The target is CdiI, a ribonuclease toxin immunity protein from Pseudomonadota.

Target sequence: MDFPIVLEENLFPMQAFFNAMPARSLISVLTAFCGGVGAGFNDAVCEFPDELNEGETQFEGVRFYIFDEELTVASSEFFDVLSKVCFIYIERYPDMSEEVGDLLEKLAVRLRERDSSHPH

Starting nanobody, numbered sequentially along the chain: QVQLQESGGGLVQPGGSLTLSCAASGYTSSIRFMGWFRQAPGKENEGVAAILLKSGYPTYADSVKGRFTISRDNAKDTVYLRMNSLKPEDTAIYYCASGGIAYLSPRSAEYWGQGTQVTVSS

Predicted complex (target, then binder):
């Protein structure tokens, strides 16, 4: 595992997603996240509300699935865990630190704007 | 090169409040976050809170969520840590820090202030 993070047991679907993500996918995944687009690796899936079709049940934050387990986390908890994953990445690939930092800041702007919107 | 100057530490009773300030100067275009780390006697340095300067997006350690609030001024070169409901366990030297990734690990910090003492004692 490129990102062997350990989270509280109630956060397992999010842990499973990042544990399954290969390091080579980090930049493309961050780029997708900045556009409100999730990702999937095997049975682990990350989904944003922006991807819901008309008629689907709305949610706030970020949603994760692993098999039949589902978790929706607040944007802040998602961003904290993502920042940890990114820090592990740049420790191994320090030349990428500027690009990763730029993507995280772009994502933070998007998440802050979304959180400032009215609920529902 | 970035210089960080803390202020606002002091002695306070349990349940009390303090606000810490940190001013950044020098070549600040190279930093993306400012934040606070603390070290109590006999303990490891731990992250408390950080804020991304451009977006204002905050991060908090679990031990301070709901009690501490990090914010920045409009010029984005000064950050504040408002500490409410202070406990004896919050007693530490508080260090301002800055860098490129706002993850609450001392290894993420590139620049450090000299520290300011916060003492919570009855």
């Amino acid at each position: 595992m490129d990102f062997p993070i350990v989270l509280e047991e109630n956060l397992f679907p999010m842990q499973a997603f990042f544990n399954a993500m290969p390091a080579r996918s980090l930049i493309s995944v961050l780029t997708a996240f900045c556009g409100g687009v999730g990702a999937g690796f095997n049975d682990a899936v990350c989904e944003f509300p922006d991807e819901l079709n008309e008629g689907e049940t709305q949610f706030e934050g970020v949603r994760f699935y692993i098999f039949d387990e589902e978790l929706t986390v607040a944007s802040s908890e998602f961003f904290d865990v993502l920042s940890k994953v990114c820090f592990i990445y740049i420790e191994r690939y320090p030349d990428m630190s500027e690009e990763v930092g730029d993507l995280l800041e772009k994502l933070a702007v998007r998440l802050r704007e979304r959180d400032s919107s009215h609920p529902h | 090169q970035v210089q960080l100057q803390e202020s606002g530490g002091g002695l306070v009773q349990p349940g009390g409040s303090l606000t810490l300030s940190c001013a950044a100067s020098g070549y600040t275009s190279s930093i993306r976050f400012m934040g606070w780390f603390r070290q109590a006697p006999g303990k490891e340095n731990e992250g408390v809170a950080a804020i991304l300067l451009k977006s204002g997006y905050p991060t908090y350690a679990d031990s301070v969520k709901g009690r501490f609030t990090i914010s920045r001024d409009n010029a984005k070169d000064t950050v504040y840590l408002r500490m409410n409901s202070l406990k004896p366990e919050d007693t530490a030297i508080y260090y301002c820090a800055s860098g490129g990734i706002a993850y609450l690990s001392p290894r993420s910090a590139e620049y450090w202030g000299q520290g300011t003492q916060v003492t919570v004692s009855s």

All structures and effects on binding described here are computed predictions, not laboratory measurements.

## Mutant 1: Ser108→Arg

In terms of predicted binding, Ser108→Arg in the binder's CDR3 is a large step backward from the starting design. The serine rests against target Phe87, whereas the arginine mutant cannot be placed reliably on the target. A long, charged side chain probably fits poorly beside this ring. The starting design remains the incumbent, the best design so far.

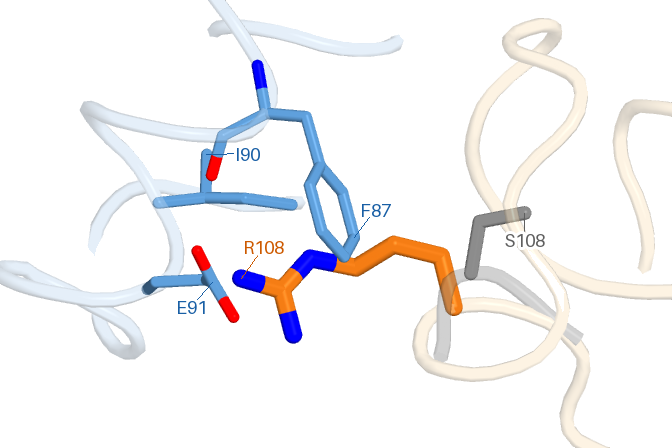
Ser108→Arg laid onto the earlier pose, with the old side chain gray, the new one orange, and target Phe87, Ile90 and Glu91 blue. The close-ups each come from a single predicted structure, whose polar contacts are dashed; a bond that most other predictions lack is treated as absent in the text.

## Mutant 2: Ala102→Pro

Ala102→Pro, in CDR3, gives a better predicted binder. The alanine only grazes target Ser83, while the proline packs against target Phe79. Its ring offers more nonpolar surface and restricts the backbone, so it may both cover the phenylalanine and steady the loop. This mutant becomes the incumbent.

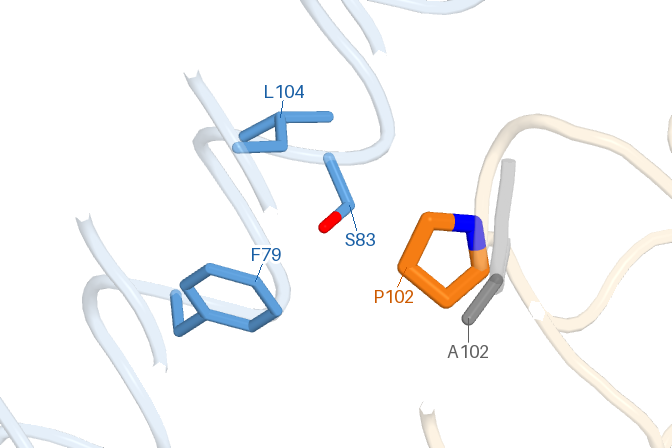
Ala102→Pro with target Phe79, Ser83 and Leu104.

## Mutant 3: Tyr103→Glu

Tyr103→Glu, in CDR3, is a heavy loss for modelled binding. The tyrosine lies across target Ser83, Lys84 and Phe87; with glutamate, no dependable complex emerges. Although a carboxylate could in principle pair with the lysine, it is costly to remove from water and seems a poor substitute for a broad packing surface. Tyr103 stays.

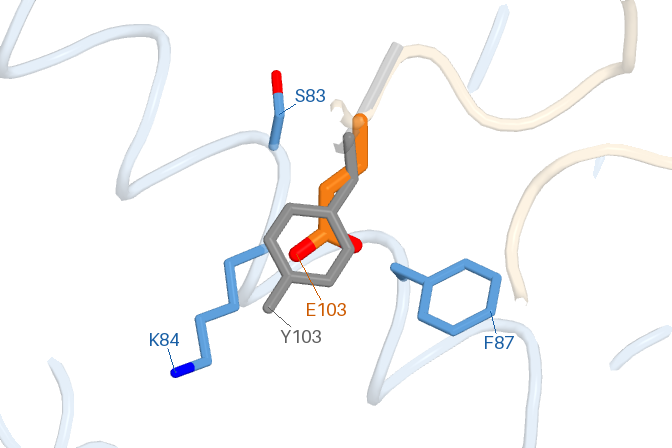
Tyr103→Glu laid onto the earlier pose, with target Ser83, Lys84 and Phe87.

## Mutant 4: Ser108→Arg with Pro102

Ser108→Arg is assessed again, now alongside binder Pro102, and the computed verdict is strongly detrimental. The serine's contact with target Phe87 once more gives way to an uncertain binding mode. The proline evidently does not help the loop accommodate arginine, and the incumbent stands.

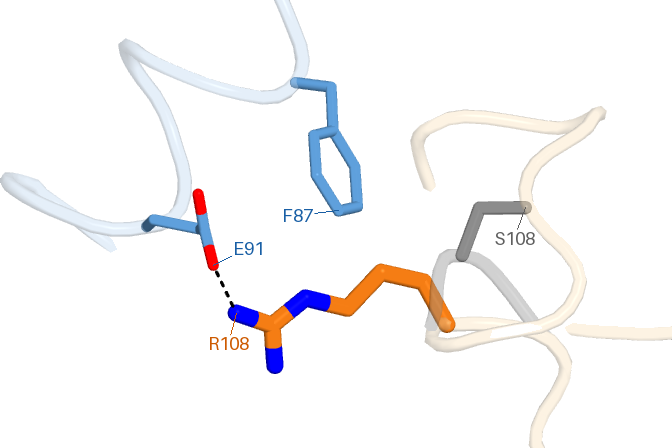
Ser108→Arg with target Phe87 and Glu91.

## Mutant 5: Tyr57→Ile

Tyr57→Ile, in CDR2, is predicted to make the nanobody bind worse. On the target, the tyrosine hydrogen-bonds to the Ser76 backbone and packs against Phe79, Ala108 and Arg112. Isoleucine keeps Ala108 and Arg112 and adds Val109, but loses Ser76 and Phe79.

Nearby, binder Leu52 leaves target Phe79, binder Ser55 leaves target Val109, and binder Thr59 loses its hydrogen bond to target Asp80. A shorter, β-branched side chain may be unable to span this site. The replacement is discarded.

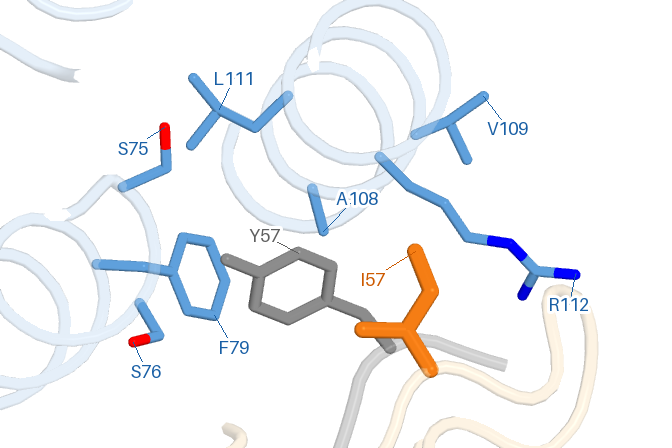
Tyr57→Ile with target residues including Ser76, Phe79, Ala108, Val109 and Arg112.

## Mutant 6: Thr28→Ser

When Thr28→Ser is applied in CDR1, binding is expected to strengthen. Neither residue makes lasting contact with the target, although elsewhere binder Tyr57 gains packing against target Leu111. The contacts do not explain how removing this methyl group helps, and the effect may be indirect. The new incumbent carries Ser28 and Pro102.

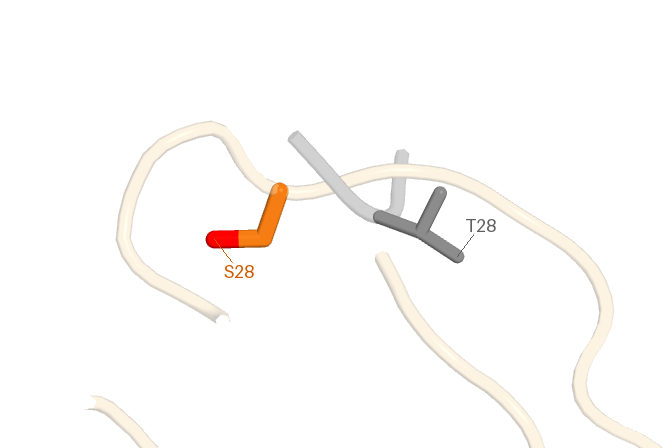
Thr28→Ser, with no target residue near enough to be drawn.

## Mutant 7: Tyr103→Asn

For predicted binding, Tyr103→Asn falls far behind the incumbent. The CDR3 ring that covers target Ser83, Lys84 and Phe87 is removed, and the mutant finds no convincing position on the target. Asparagine is neutral, so charge alone is unlikely to explain the glutamate result; lost nonpolar surface fits both. Tyr103 is retained.

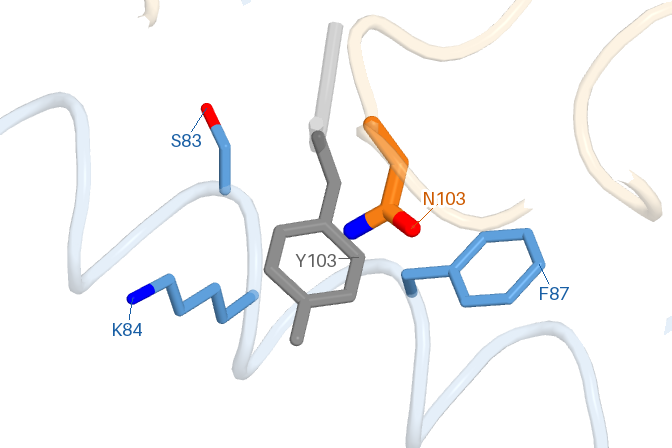
Tyr103→Asn with target Ser83, Lys84 and Phe87.

## Mutant 8: Leu53→Gly

Leu53→Gly, in CDR2, yields a much worse binder in the prediction. Both residues merely brush target Glu105, but their neighbors shift. Binder Leu52 loses its packing against that glutamate, and binder Ser55 loses its side-chain hydrogen bond to it, along with contact with target Ala108.

New hydrogen bonds, from binder Arg32 to the target Gly101 backbone and from the binder Lys54 backbone to Glu105, do not compensate, nor does binder Tyr57 meeting target Ser76. Glycine may make the loop too flexible. Leu53 stays.

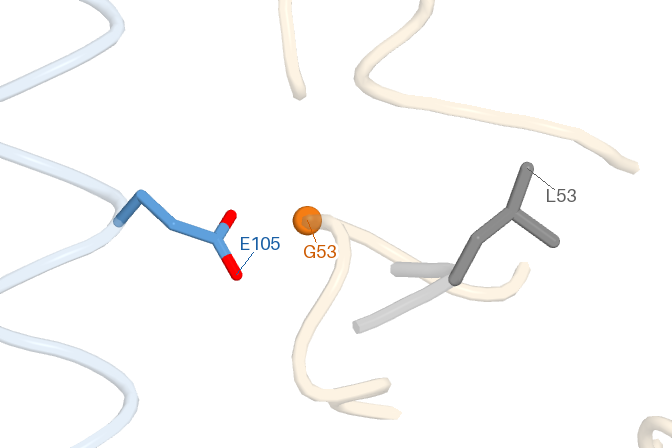
Leu53→Gly near target Glu105, with the old binder laid onto the new pose.

## Mutant 9: Leu52→Tyr

Leu52→Tyr, in CDR2, is a large loss for computed binding. The tyrosine preserves the leucine's contacts with target Phe79 and Glu105 and also reaches target Ala108. Binder Ser55, however, loses Ala108 and its hydrogen bonds to Glu105. The larger ring plausibly crowds the loop, showing why an added contact need not be a benefit. The incumbent keeps Leu52.

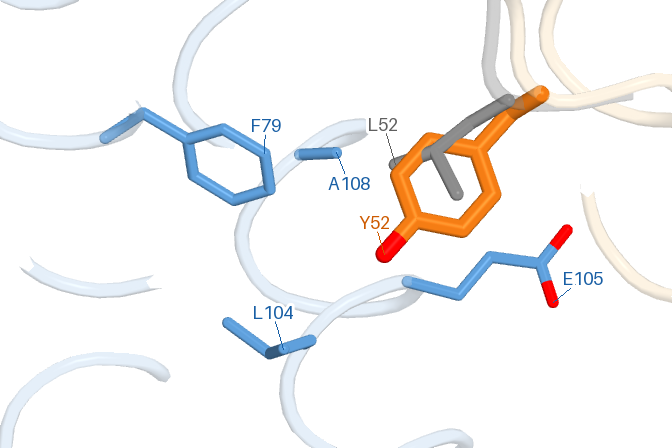
Leu52→Tyr with target Phe79, Leu104, Glu105 and Ala108.

## Mutant 10: Ser55→Lys

For Ser55→Lys, in CDR2, the predicted verdict is severely detrimental. The serine hydrogen-bonds to target Glu105 through both backbone and hydroxyl, and sits against target Ala108 and Val109. The lysine mutant has no trustworthy bound structure. Although its charge complements the glutamate, lysine is probably too long to reproduce this close fit, and it is not kept.

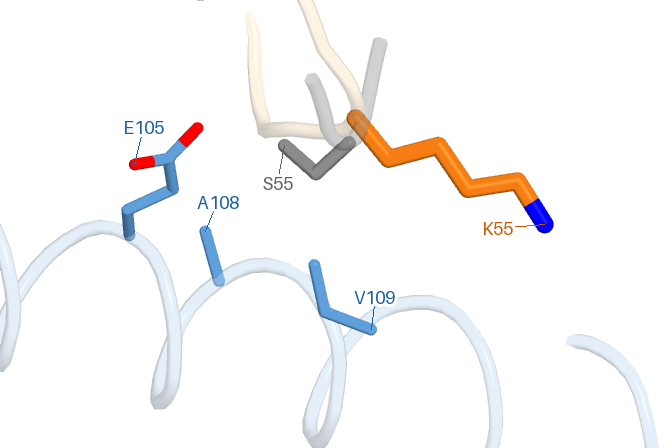
Ser55→Lys with target Glu105, Ala108 and Val109.

## Mutant 11: Tyr103→Val

Tyr103→Val is expected to make the nanobody bind less well. Valine still touches target Ser83, Lys84 and Phe87, though binder Tyr57 loses target Leu111. The penalty is milder than with glutamate or asparagine, suggesting that a small nonpolar group does part of the job that the aromatic ring does in CDR3. Tyr103 remains.

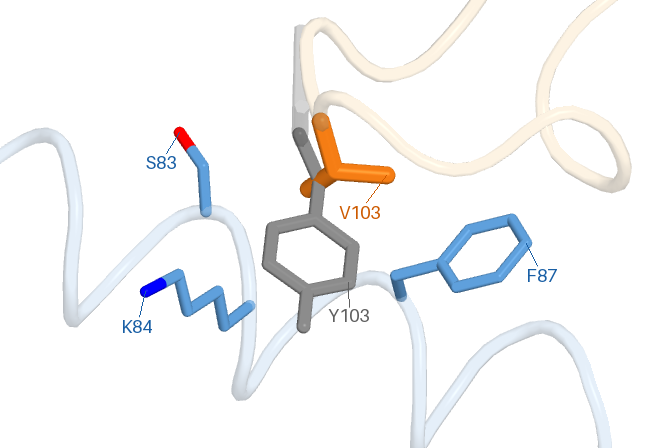
Tyr103→Val with target Ser83, Lys84 and Phe87.

## Mutant 12: Ser108→Gly

With Ser108→Gly in CDR3, modelled binding weakens greatly. Glycine cannot maintain the serine's contact with target Phe87, and binder Tyr103 parts from target Ser83. Binder Arg32 gains a hydrogen bond to the target Gly101 backbone, without offsetting the loss. Missing packing and a looser loop may both contribute. The incumbent is unchanged.

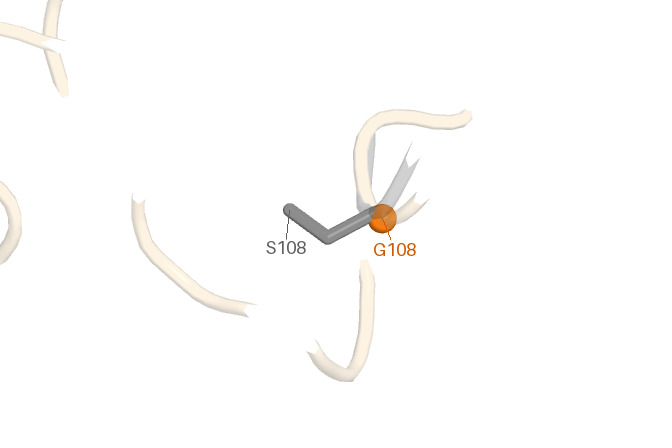
Ser108→Gly with the old binder laid onto the new pose and no target residue near enough to be drawn.

## Mutant 13: Ser108→Asn

In terms of computed binding, Ser108→Asn is a long step back from the incumbent. Asparagine still meets target Phe87, but over in CDR2, Leu52 and Ser55 lose their packing and hydrogen bonds, respectively, with target Glu105. These changes need not account for the whole penalty. Taken with arginine and glycine, the result suggests a narrow size preference at binder position 108, which keeps its serine.

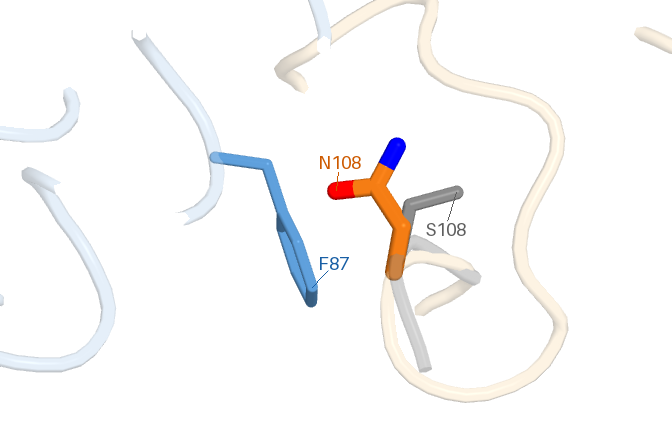
Ser108→Asn with target Phe87.

## Mutant 14: Tyr103→Asp

Tyr103→Asp produces a far poorer predicted binder. Without the tyrosine against target Ser83, Lys84 and Phe87, the arrangement of the complex is again unresolved. Short, charged aspartate behaves like glutamate and asparagine, supporting the inference that this patch needs nonpolar cover from CDR3. The mutant is set aside.

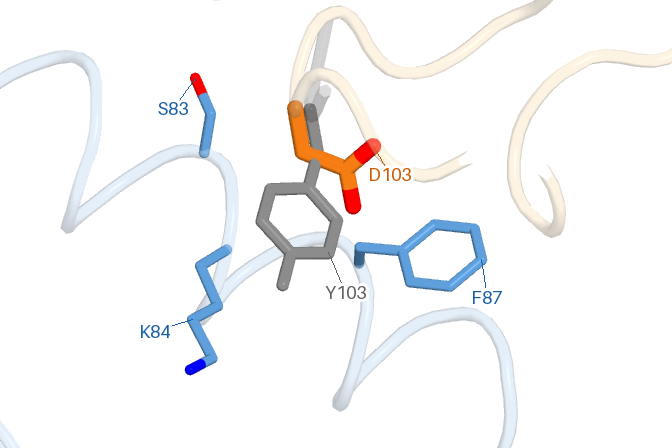
Tyr103→Asp laid onto the earlier pose, with target Ser83, Lys84 and Phe87.

## Mutant 15: Arg107→Trp

Arg107→Trp, in CDR3, is a major loss for predicted binding. Arginine both lies against target Phe87 and forms a salt bridge with target Glu91. Tryptophan keeps only the packing, and binder Tyr57 also loses target Leu111. The missing charge pair is the likeliest cause, though the bulk of the indole may contribute. Arg107 stays.

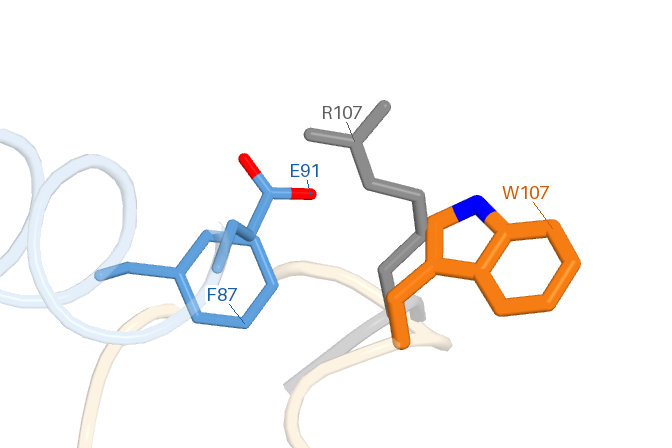
Arg107→Trp with target Phe87 and Glu91.

## Mutant 16: Tyr57→Met

The computed verdict on Tyr57→Met, in CDR2, is that it is essentially inconsequential. Methionine gives up the hydrogen bond to the target Ser76 backbone but preserves packing with target Phe79, Ala108, Leu111 and Arg112. Nonpolar reach therefore seems to matter more here than the hydroxyl or the ring.

Elsewhere, binder Leu52 and Ser55 lose their contacts with target Glu105, while binder Arg32 gains a salt bridge to target Glu98 and a hydrogen bond to the target Gly101 backbone. These changes may offset each other. The incumbent keeps Tyr57.

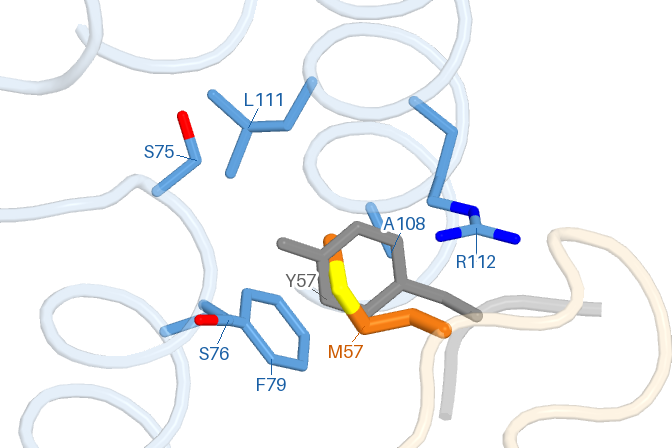
Tyr57→Met with target residues including Ser76, Phe79, Ala108, Leu111 and Arg112.

## Mutant 17: Tyr57→Thr

Tyr57→Thr is predicted to make the nanobody bind much worse. Threonine only skims target Ala108 and Arg112, and the tyrosine's contacts with target Ser76, Phe79 and Leu111 disappear. It is β-branched like isoleucine, but smaller and more polar, which fits its greater penalty at a site that appears to reward reach. It is not carried forward.

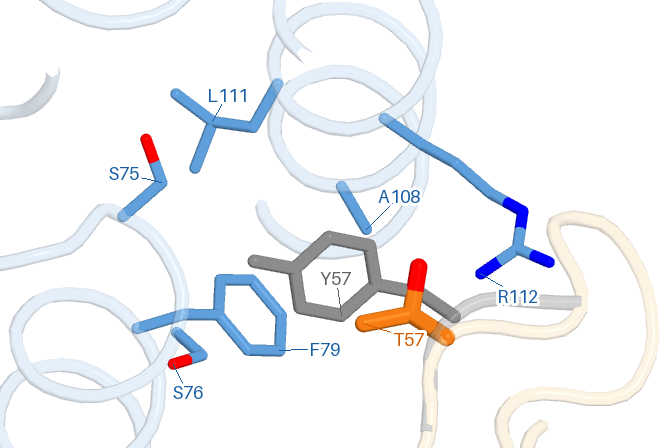
Tyr57→Thr with target residues including Ser76, Phe79, Ala108, Leu111 and Arg112.

## Mutant 18: Arg32→His

When Arg32→His is made in CDR1, binding is predicted to strengthen. Histidine retains the packing against target Glu98 and Gly101, and exchanges the salt bridge with target Asp102 for hydrogen bonds to that residue's side chain and backbone.

The backbones of binder Leu53 and Lys54 also gain hydrogen bonds to target Glu105, and binder Ile101 reaches target Cys86. The compact imidazole may let the neighboring loops settle closer. This mutant becomes the incumbent.

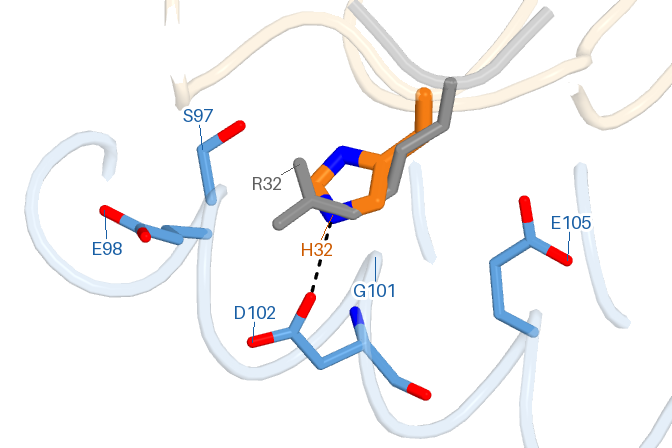
Arg32→His with target Ser97, Glu98, Gly101, Asp102 and Glu105.

## The resulting design

The best design overall combines Thr28→Ser, Arg32→His and Ala102→Pro. Its predicted binding is far better than that of the starting design, and its interface is modelled with confidence.

Final sequence: QVQLQESGGGLVQPGGSLTLSCAASGYSSSIHFMGWFRQAPGKENEGVAAILLKSGYPTYADSVKGRFTISRDNAKDTVYLRMNSLKPEDTAIYYCASGGIPYLSPRSAEYWGQGTQVTVSS

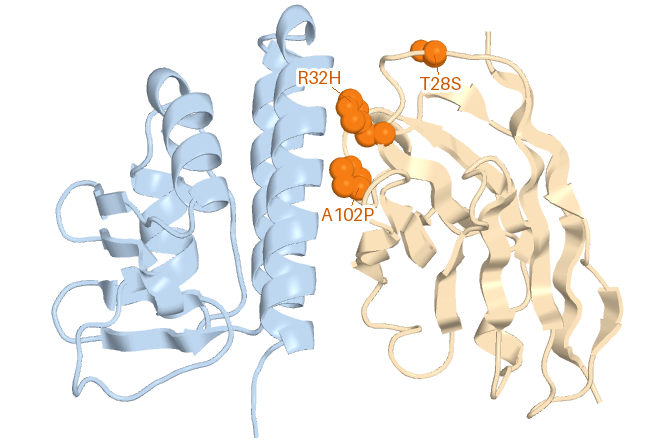
The whole final complex, with the target pale blue, the binder pale orange and the side chains that differ from the start as orange spheres.

## What CdiI wants from a binder

The predictions favor nonpolar cover over the target's helices around Phe79 and Phe87, with polar partners for the acidic residues nearby. In CDR3, they favor an aromatic ring at 103, serine at 108, and an arginine at 107 that can both pack against target Phe87 and pair with target Glu91. Proline is preferred to alanine at 102. Binder Ile101, never varied, sits among target Cys86, Phe87, Ile90, Val100 and Leu104.

In CDR2, they favor leucines at 52 and 53 and a small hydrogen-bond donor at 55, with the loop's backbone engaging target Glu105 and Arg112. Binder position 57 needs a long, largely nonpolar side chain, and tyrosine and methionine serve about equally. In CDR1, histidine at 32 is preferred to arginine opposite target Asp102, and serine at 28 helps without a steady contact of its own.

The replacements to avoid, according to the same predictions, are acids, asparagine or valine at binder position 103, β-branched residues at 57, added bulk at 52, 55 or 108, tryptophan at 107, and glycine at 53 or 108.